Researcher: The target is an IPT/TIG domain-containing protein from Alicyclobacillus.

Target sequence: MWMLGASLIGHSISGQHVTTPAQSHSGIRATVISSEPSSEIQITLSGTIQNGALVLPVVLTQNVGGHTVTIKGSAMLDTGDQMAVTVDGTALEEAGEIPSNSVTIYGFGGSSQVRQYLDISIAPAQLSDAPFVSNITAYGGEEVIDQAVGGSAAQGTPYVACIGLPVLSQGTLVVHGNRWSWTYTPLM

Starting minibinder: DLEIEIRFRFRRRGNEYFFTVTIRIRGDTATVSVSSSSDDDSEFEFSFESRSLRDLIFRLLRLL

A model of the two together, with the target as the first chain:
Amino acid sequence: MWMLGASLIGHSISGQHVTTPAQSHSGIRATVISSEPSSEIQITLSGTIQNGALVLPVVLTQNVGGHTVTIKGSAMLDTGDQMAVTVDGTALEEAGEIPSNSVTIYGFGGSSQVRQYLDISIAPAQLSDAPFVSNITAYGGEEVIDQAVGGSAAQGTPYVACIGLPVLSQGTLVVHGNRWSWTYTPLM
Amino acid sequence: DLEIEIRFRFRRRGNEYFFTVTIRIRGDTATVSVSSSSDDDSEFEFSFESRSLRDLIFRLLRLL
């Protein structure tokens, strides 16, 4: 702990102990001793809950073998999804050729063929160089995304991705009333 | 309906600066607000189009 700030001062005299004066919020991590030239960035996305769902406009990019496929659409933020990222593989394949592997998963409806999509990155649509997911393997297929988003797809919101708990838990998610917010550190 | 808040900090000329950039998306329009604080509190606001976090950071650094 003290080592994070001590490289500039040598030792703990003011590293962990520096507080931001006049700040009413302790969430600001401004320590004069541990400060590096401006590299700490946090992004908070917020919106209203739409038809029982947390919906984020995203851009989804796949870069494999010198080929880049990019799609835009809605993502559902779903803490109940144990998969990090589920994608609409049909939308990706229609946008260009993508390498994938087929695997079989088993569930209540029997077995399903799903595809793995390599090197997936996802960012807010309005901030495309601030991804919260970078170069991960995602699972896809239209039926797979429909299962992940559940009834929200039936409500007429086509999703290109579902962002599950393993991603959401890397940040801070707050739901209050009909509003949601999610704070993350971008992967630049 | 979507709001994006970007918070970052940097140090320049012995001061530590905290910037908060708020992008509010309403239909086809976006409003960008920038506030900053340092050893003295100052605030300003301007509008511009940006799809790049890197470009936003460069624009903010030019204000210092």

Modeller: All structures and binding outcomes here are computed predictions, not laboratory measurements.

Researcher: The first trial gives the binder threonine in place of Glu5 and tryptophan in place of Ser52. Glu5 pairs backbones with target Thr44, and Ser52 hydrogen-bonds to target Asp129. What happens?

Modeller: The modelled interaction gets weaker, with no reliable placement of the binder. Losing serine's hydrogen bond may matter, but either substitution could be responsible.

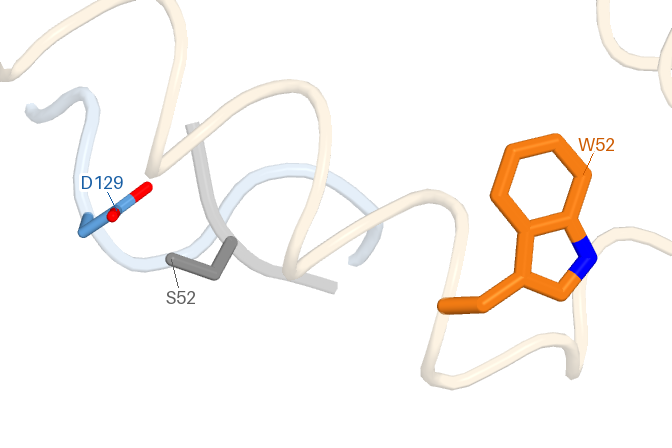
Tryptophan in place of Ser52, overlaid near target Asp129, with the old side chain gray, the new orange and the target blue. Only one of the repeated predictions is pictured each time, with dashes for its possible hydrogen bonds; the discussion ignores those that don't recur across predictions.

Researcher: What about leucine in place of Ile4, which rests against target Leu45?

Modeller: It scores far below the baseline, still the starting design, and its contacts are uncertain. Both residues are hydrophobic and equal in size, so shape probably matters: isoleucine branches next to the backbone, which suits a strand.

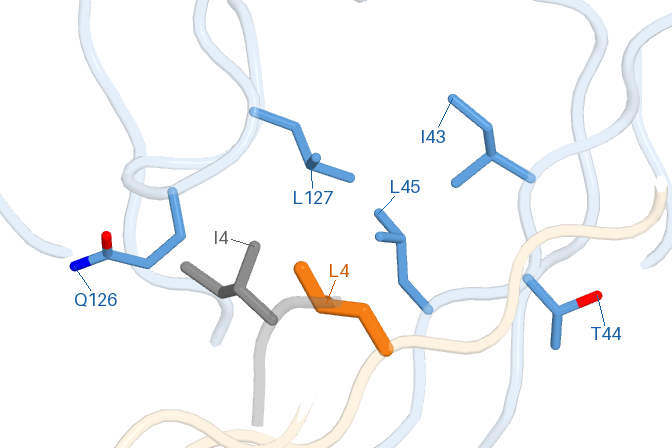
Leucine in place of Ile4, near target Ile43, Leu45 and Leu127.

Researcher: And methionine in place of Ile4 with lysine in place of Glu5, changing the partners of target Leu45 and Thr44?

Modeller: That is a poorer predicted binder, without a dependable pose. Flexible methionine may brace the strand less well, though lysine's effect cannot be separated out.

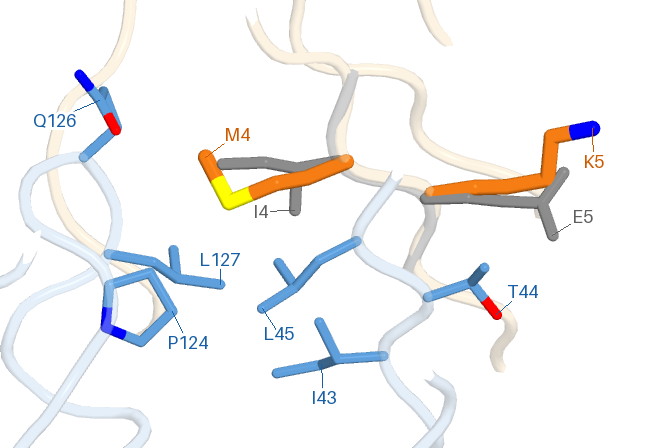
Methionine in place of Ile4 and lysine in place of Glu5, overlaid near target Thr44 and Leu45.

Researcher: How does arginine in place of Ser52, the loop residue bonded to target Asp129, fare alone?

Modeller: It comes out behind in the prediction, and its placement is unclear. Although arginine could attract aspartate, this spot just before the binder's helix seems to prefer serine's small hydroxyl-bearing side chain.

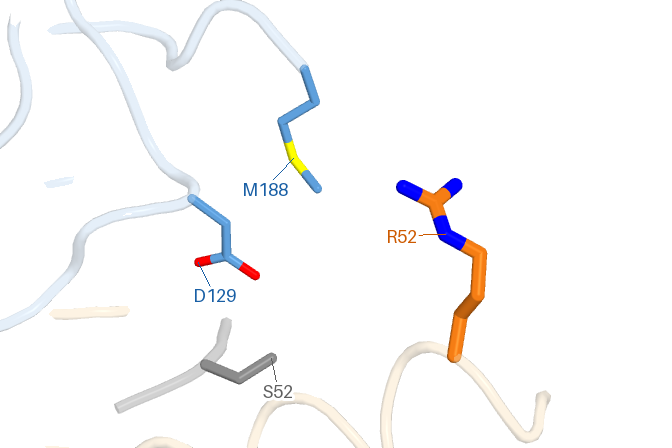
Arginine in place of Ser52, overlaid near target Asp129 and Met188.

Researcher: Next is leucine in place of Phe8, with asparagine in place of Asp40. Phe8 lies against target Ile41, while binder Asp40 sits in a loop without lasting target contact.

Modeller: The prediction is about level, so the baseline stays. The binder shifts, its Leu8 still meets target Ile41, and its Asn40 finds no consistent partner. The aromatic ring appears dispensable.

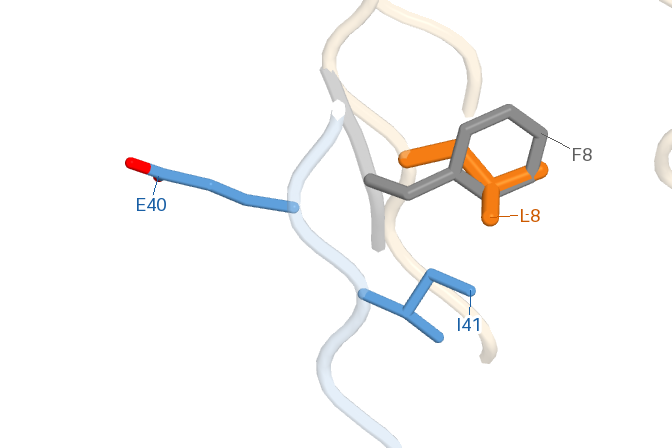
Leucine in place of Phe8, overlaid near target Glu40 and Ile41.

Researcher: What of leucine in place of Arg9 and methionine in place of Ser52? Arg9 has backbone pairing, packing and a salt bridge with target Glu40; Ser52 bonds to target Asp129.

Modeller: By the model, this is less likely to bind. No trustworthy pose emerges, plausibly because neither hydrophobic side chain can supply the original polar interaction.

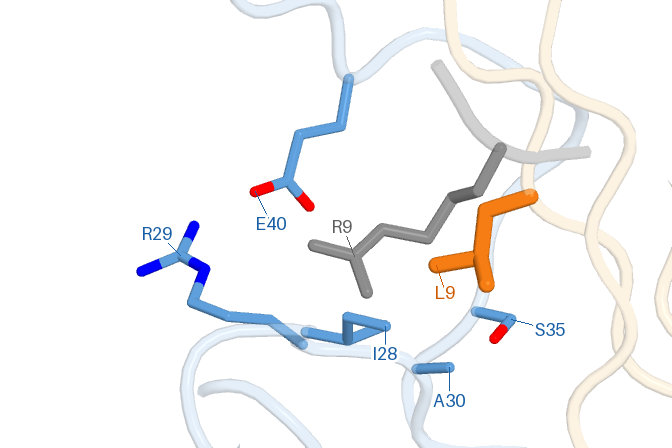
Leucine in place of Arg9, overlaid near target Ser35 and Glu40.

Researcher: Binder Phe8, on the first strand, and Ile57, on the helix, both contact target Ile41. What follows from asparagine in place of Phe8 and valine in place of Ile57?

Modeller: The pair scores below the baseline, with contacts unresolved. Two smaller side chains, one polar, may cover that hydrophobic residue less well.

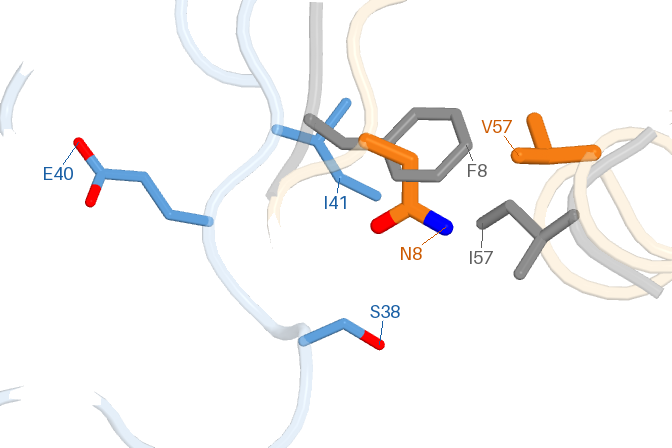
Asparagine in place of Phe8 and valine in place of Ile57, overlaid near target Ile41.

Researcher: Take serine in place of Asp1, which grazes target Ser46, Gly47 and Thr48, plus aspartate in place of Arg9, the partner of target Glu40.

Modeller: The modelled interaction weakens, leaving the pose in doubt. Repulsion between the new aspartate and target Glu40 is a reasonable guess, though that substitution is not isolated.

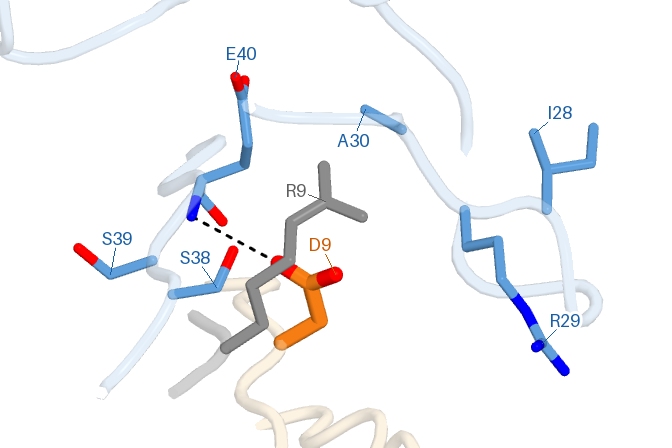
Aspartate in place of Arg9, near target Arg29 and Glu40.

Researcher: And tryptophan in place of Phe10 with lysine in place of Arg51? Phe10 only brushes target Ser38, and Arg51 skims the target loop from Gln126 to Asp129.

Modeller: The variant is a poorer predicted binder and cannot be placed reliably. Such light original contacts do not explain the loss.

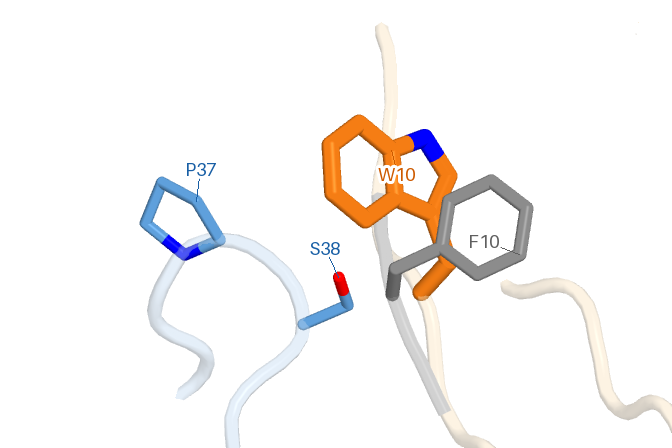
Tryptophan in place of Phe10, overlaid near target Pro37 and Ser38.

Researcher: What about histidine in place of Glu3, whose backbone pairs with target Ser46, and tyrosine in place of Ile4, beside target Leu45?

Modeller: It falls behind in the prediction, with no clear arrangement. That fits a preference for isoleucine at binder position 4, although histidine may contribute.

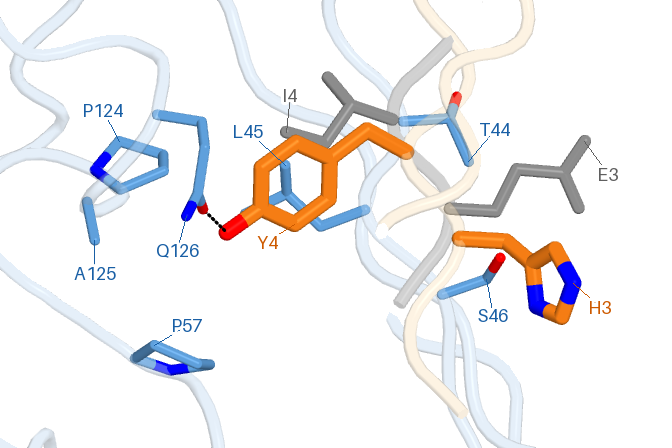
Histidine in place of Glu3 and tyrosine in place of Ile4, near target Leu45, Ser46 and Pro124.

Researcher: Binder Ile6 nestles against target Ile43 and Leu127. How does phenylalanine in place of Ile6 do?

Modeller: The modelled interaction gets much weaker, and no credible pose results. The ring may be too bulky for the space between the target's strand and loop.

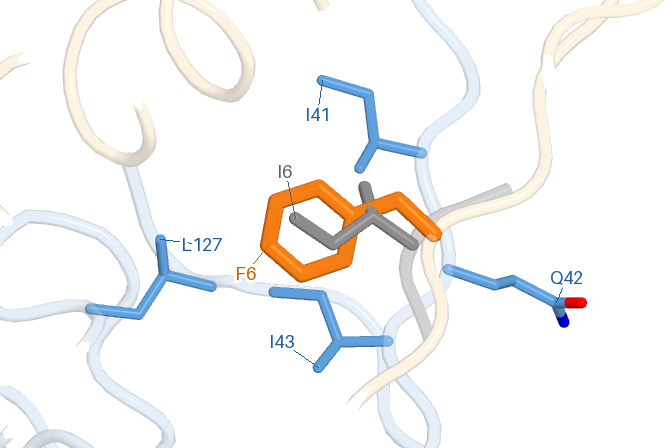
Phenylalanine in place of Ile6, overlaid near target Ile43 and Leu127.

Researcher: And lysine in place of Phe8, at the contact with target Ile41?

Modeller: It scores about even with the baseline and is not kept. The binder sits differently, yet lysine still contacts target Ile41, perhaps through its hydrocarbon stem.

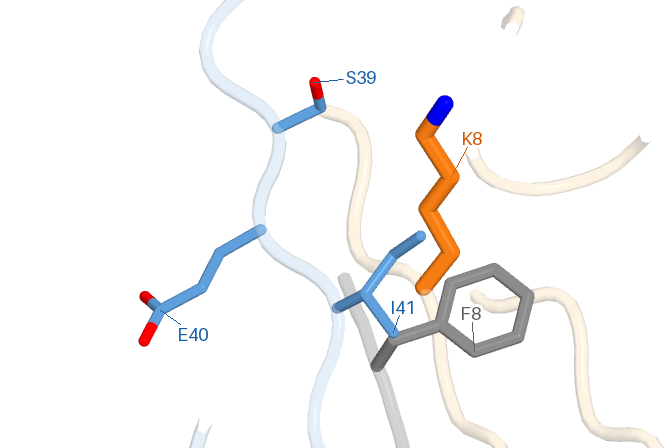
Lysine in place of Phe8, overlaid near target Glu40 and Ile41.

Researcher: Next come glutamate in place of Arg51 and alanine in place of Ser52. The originals skim the target's Gln126 loop and bond to its Asp129, respectively.

Modeller: This is less likely to bind, by the model, and its geometry is uncertain. Removing the hydroxyl, adding negative charge near target Asp129, or both could account for it.

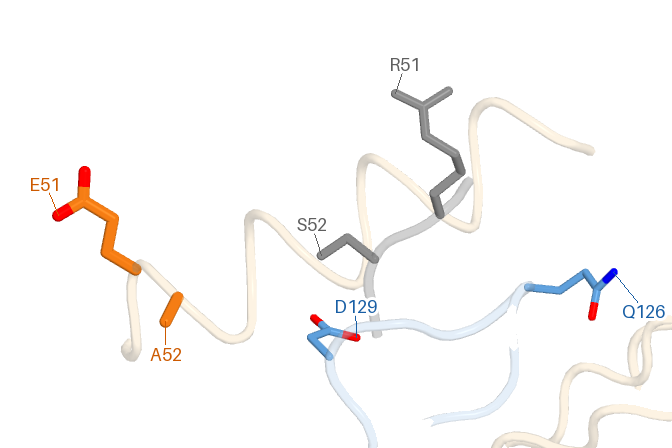
Glutamate in place of Arg51 and alanine in place of Ser52, overlaid near target Gln126 and Asp129.

Researcher: What about valine in place of Leu2 and serine in place of Ala30? Leu2 touches target Leu56, Pro57 and Trp180; Ala30, on the binder's third strand, has no regular target partner.

Modeller: The pair scores far above the baseline, and both substitutions carry forward. The pose shifts: binder Val2 keeps only target Pro57, while target Gln126 gains packing from binder Ile4 and a faint touch from binder Ser30. Valine's strand preference or serine's polarity may favor this seating, but neither is tested alone.

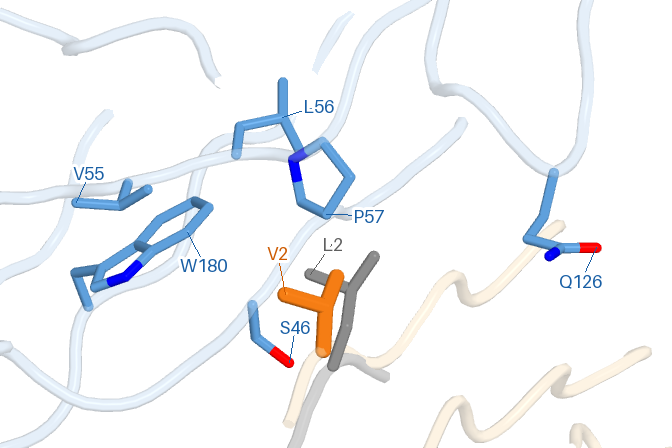
Valine in place of Leu2, near target Leu56, Pro57 and Trp180.

Researcher: On that baseline, what comes of threonine in place of Glu5 and leucine in place of Phe8, opposite target Thr44 and Ile41?

Modeller: The modelled interaction gets stronger, and both join the baseline. The backbone pairing and hydrophobic contact persist, so contacts do not explain the gain. Threonine may stabilize the strand, and its earlier setback may have come from the accompanying tryptophan, but the credit here belongs to the pair.

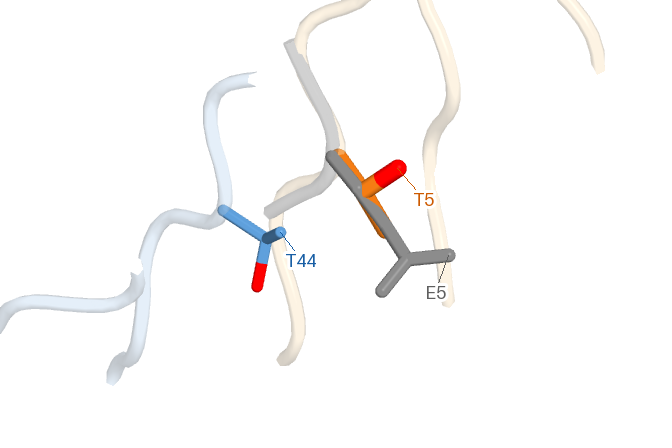
Threonine in place of Glu5, beside target Thr44.

Researcher: On the binder's second strand, Ile25 leans on target Gln126. What does lysine in place of Ile25 do?

Modeller: It makes a far poorer predicted binder. Lysine hardly reaches that glutamine, and the binder shifts. Its Val2 gains target Leu56 and Trp180, and its Leu53 gains target Leu127. However, its Arg9 loses the salt bridge, and its Phe10 and Ile57 lose target Ser39 and Ile41, respectively. Isoleucine probably helps seat the whole binder.

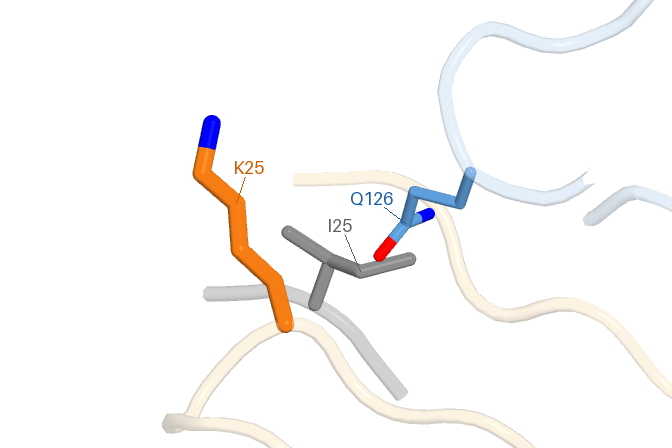
Lysine in place of Ile25, overlaid near target Gln126.

Researcher: Consider glutamine in place of Arg51 and isoleucine in place of Leu53. Arg51 skims the target loop; Leu53, on the helix, contacts target Ile41, Ala130 and Pro186, and its backbone bonds to target Asp129.

Modeller: That comes out far behind in the prediction, despite new contacts in a shifted pose. Binder Gln51 meets target Gln126 and hydrogen-bonds to target Ser128. Binder Ile53 keeps target Ile41 and the backbone bond, but trades target Ala130 and Pro186 for packing against Asp129 and Met188. Binder Ile4 also loses target Gln126. Isoleucine may suit the helix less well, though the contacts leave the cause open.

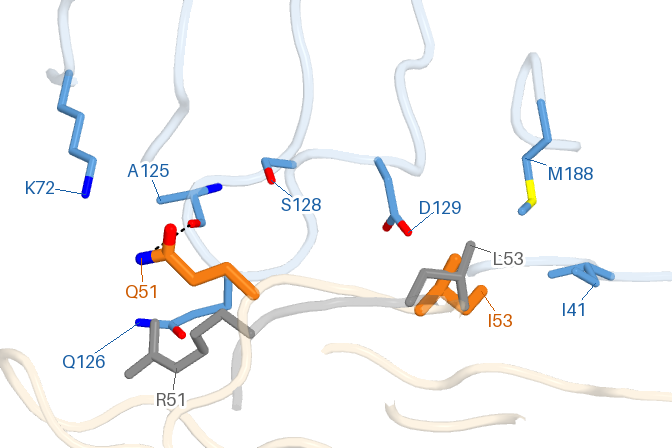
Glutamine in place of Arg51 and isoleucine in place of Leu53, overlaid near target Ile41, Ser128 and Asp129.

Researcher: And threonine in place of Glu3, which pairs backbones with target Ser46?

Modeller: It is a better predicted binder and becomes the baseline. The pairing holds, binder Ile4 moves from target Gln126 to Pro124, binder Ser30 hydrogen-bonds to target Gln126, and binder Phe48 reaches target Leu127. Threonine's branching may steady the strand and let these contacts settle.

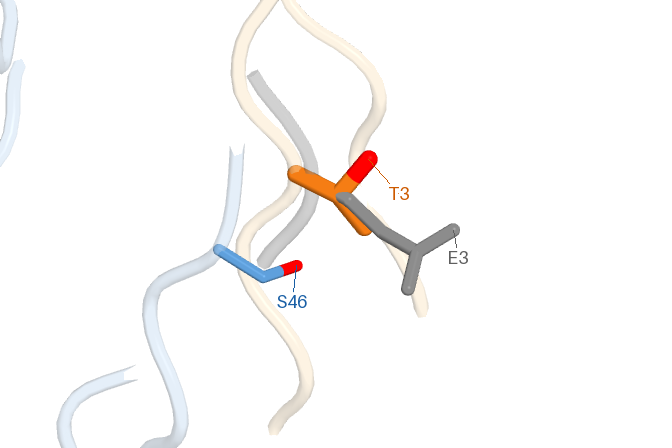
Threonine in place of Glu3, beside target Ser46.

Researcher: Which design is best overall?

Modeller: This one, carrying Val2, Thr3, Thr5, Leu8 and Ser30. It comes out far ahead of the start, with a confidently predicted interface.

Final sequence: DVTITIRLRFRRRGNEYFFTVTIRIRGDTSTVSVSSSSDDDSEFEFSFESRSLRDLIFRLLRLL

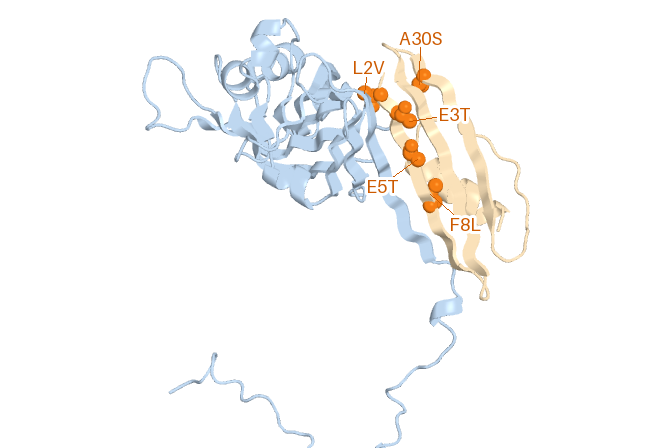
The final complex, with the target pale blue, the binder pale orange and the substituted side chains as orange spheres.

Researcher: What does this target want from a binder?

Modeller: The predictions favor a strand that extends the target's sheet, with binder positions 3, 5, 7, 9 and 11 pairing backbones with target Ser46, Thr44, Gln42, Glu40 and Ser38. Side chains branched next to the backbone suit its start: valine at 2, threonine at 3 and 5, and isoleucine at 4 and 6 against target Leu45, Ile43 and Leu127. Binder position 8 tolerates several side chains that reach target Ile41, while arginine at 9 complements target Glu40.

Beyond the strand, they favor binder Ile25 and Ser30 at target Gln126, binder Ser52 at target Asp129, and hydrophobic Leu53 and Ile57 on the binder's helix over target Ile41 and Met188. They argue against replacing the isoleucines at 4 and 6, putting lysine at 25 or giving up serine at 52. Less certainly, since the evidence comes from paired substitutions, they also discourage replacing binder Arg9, Arg51 or Leu53.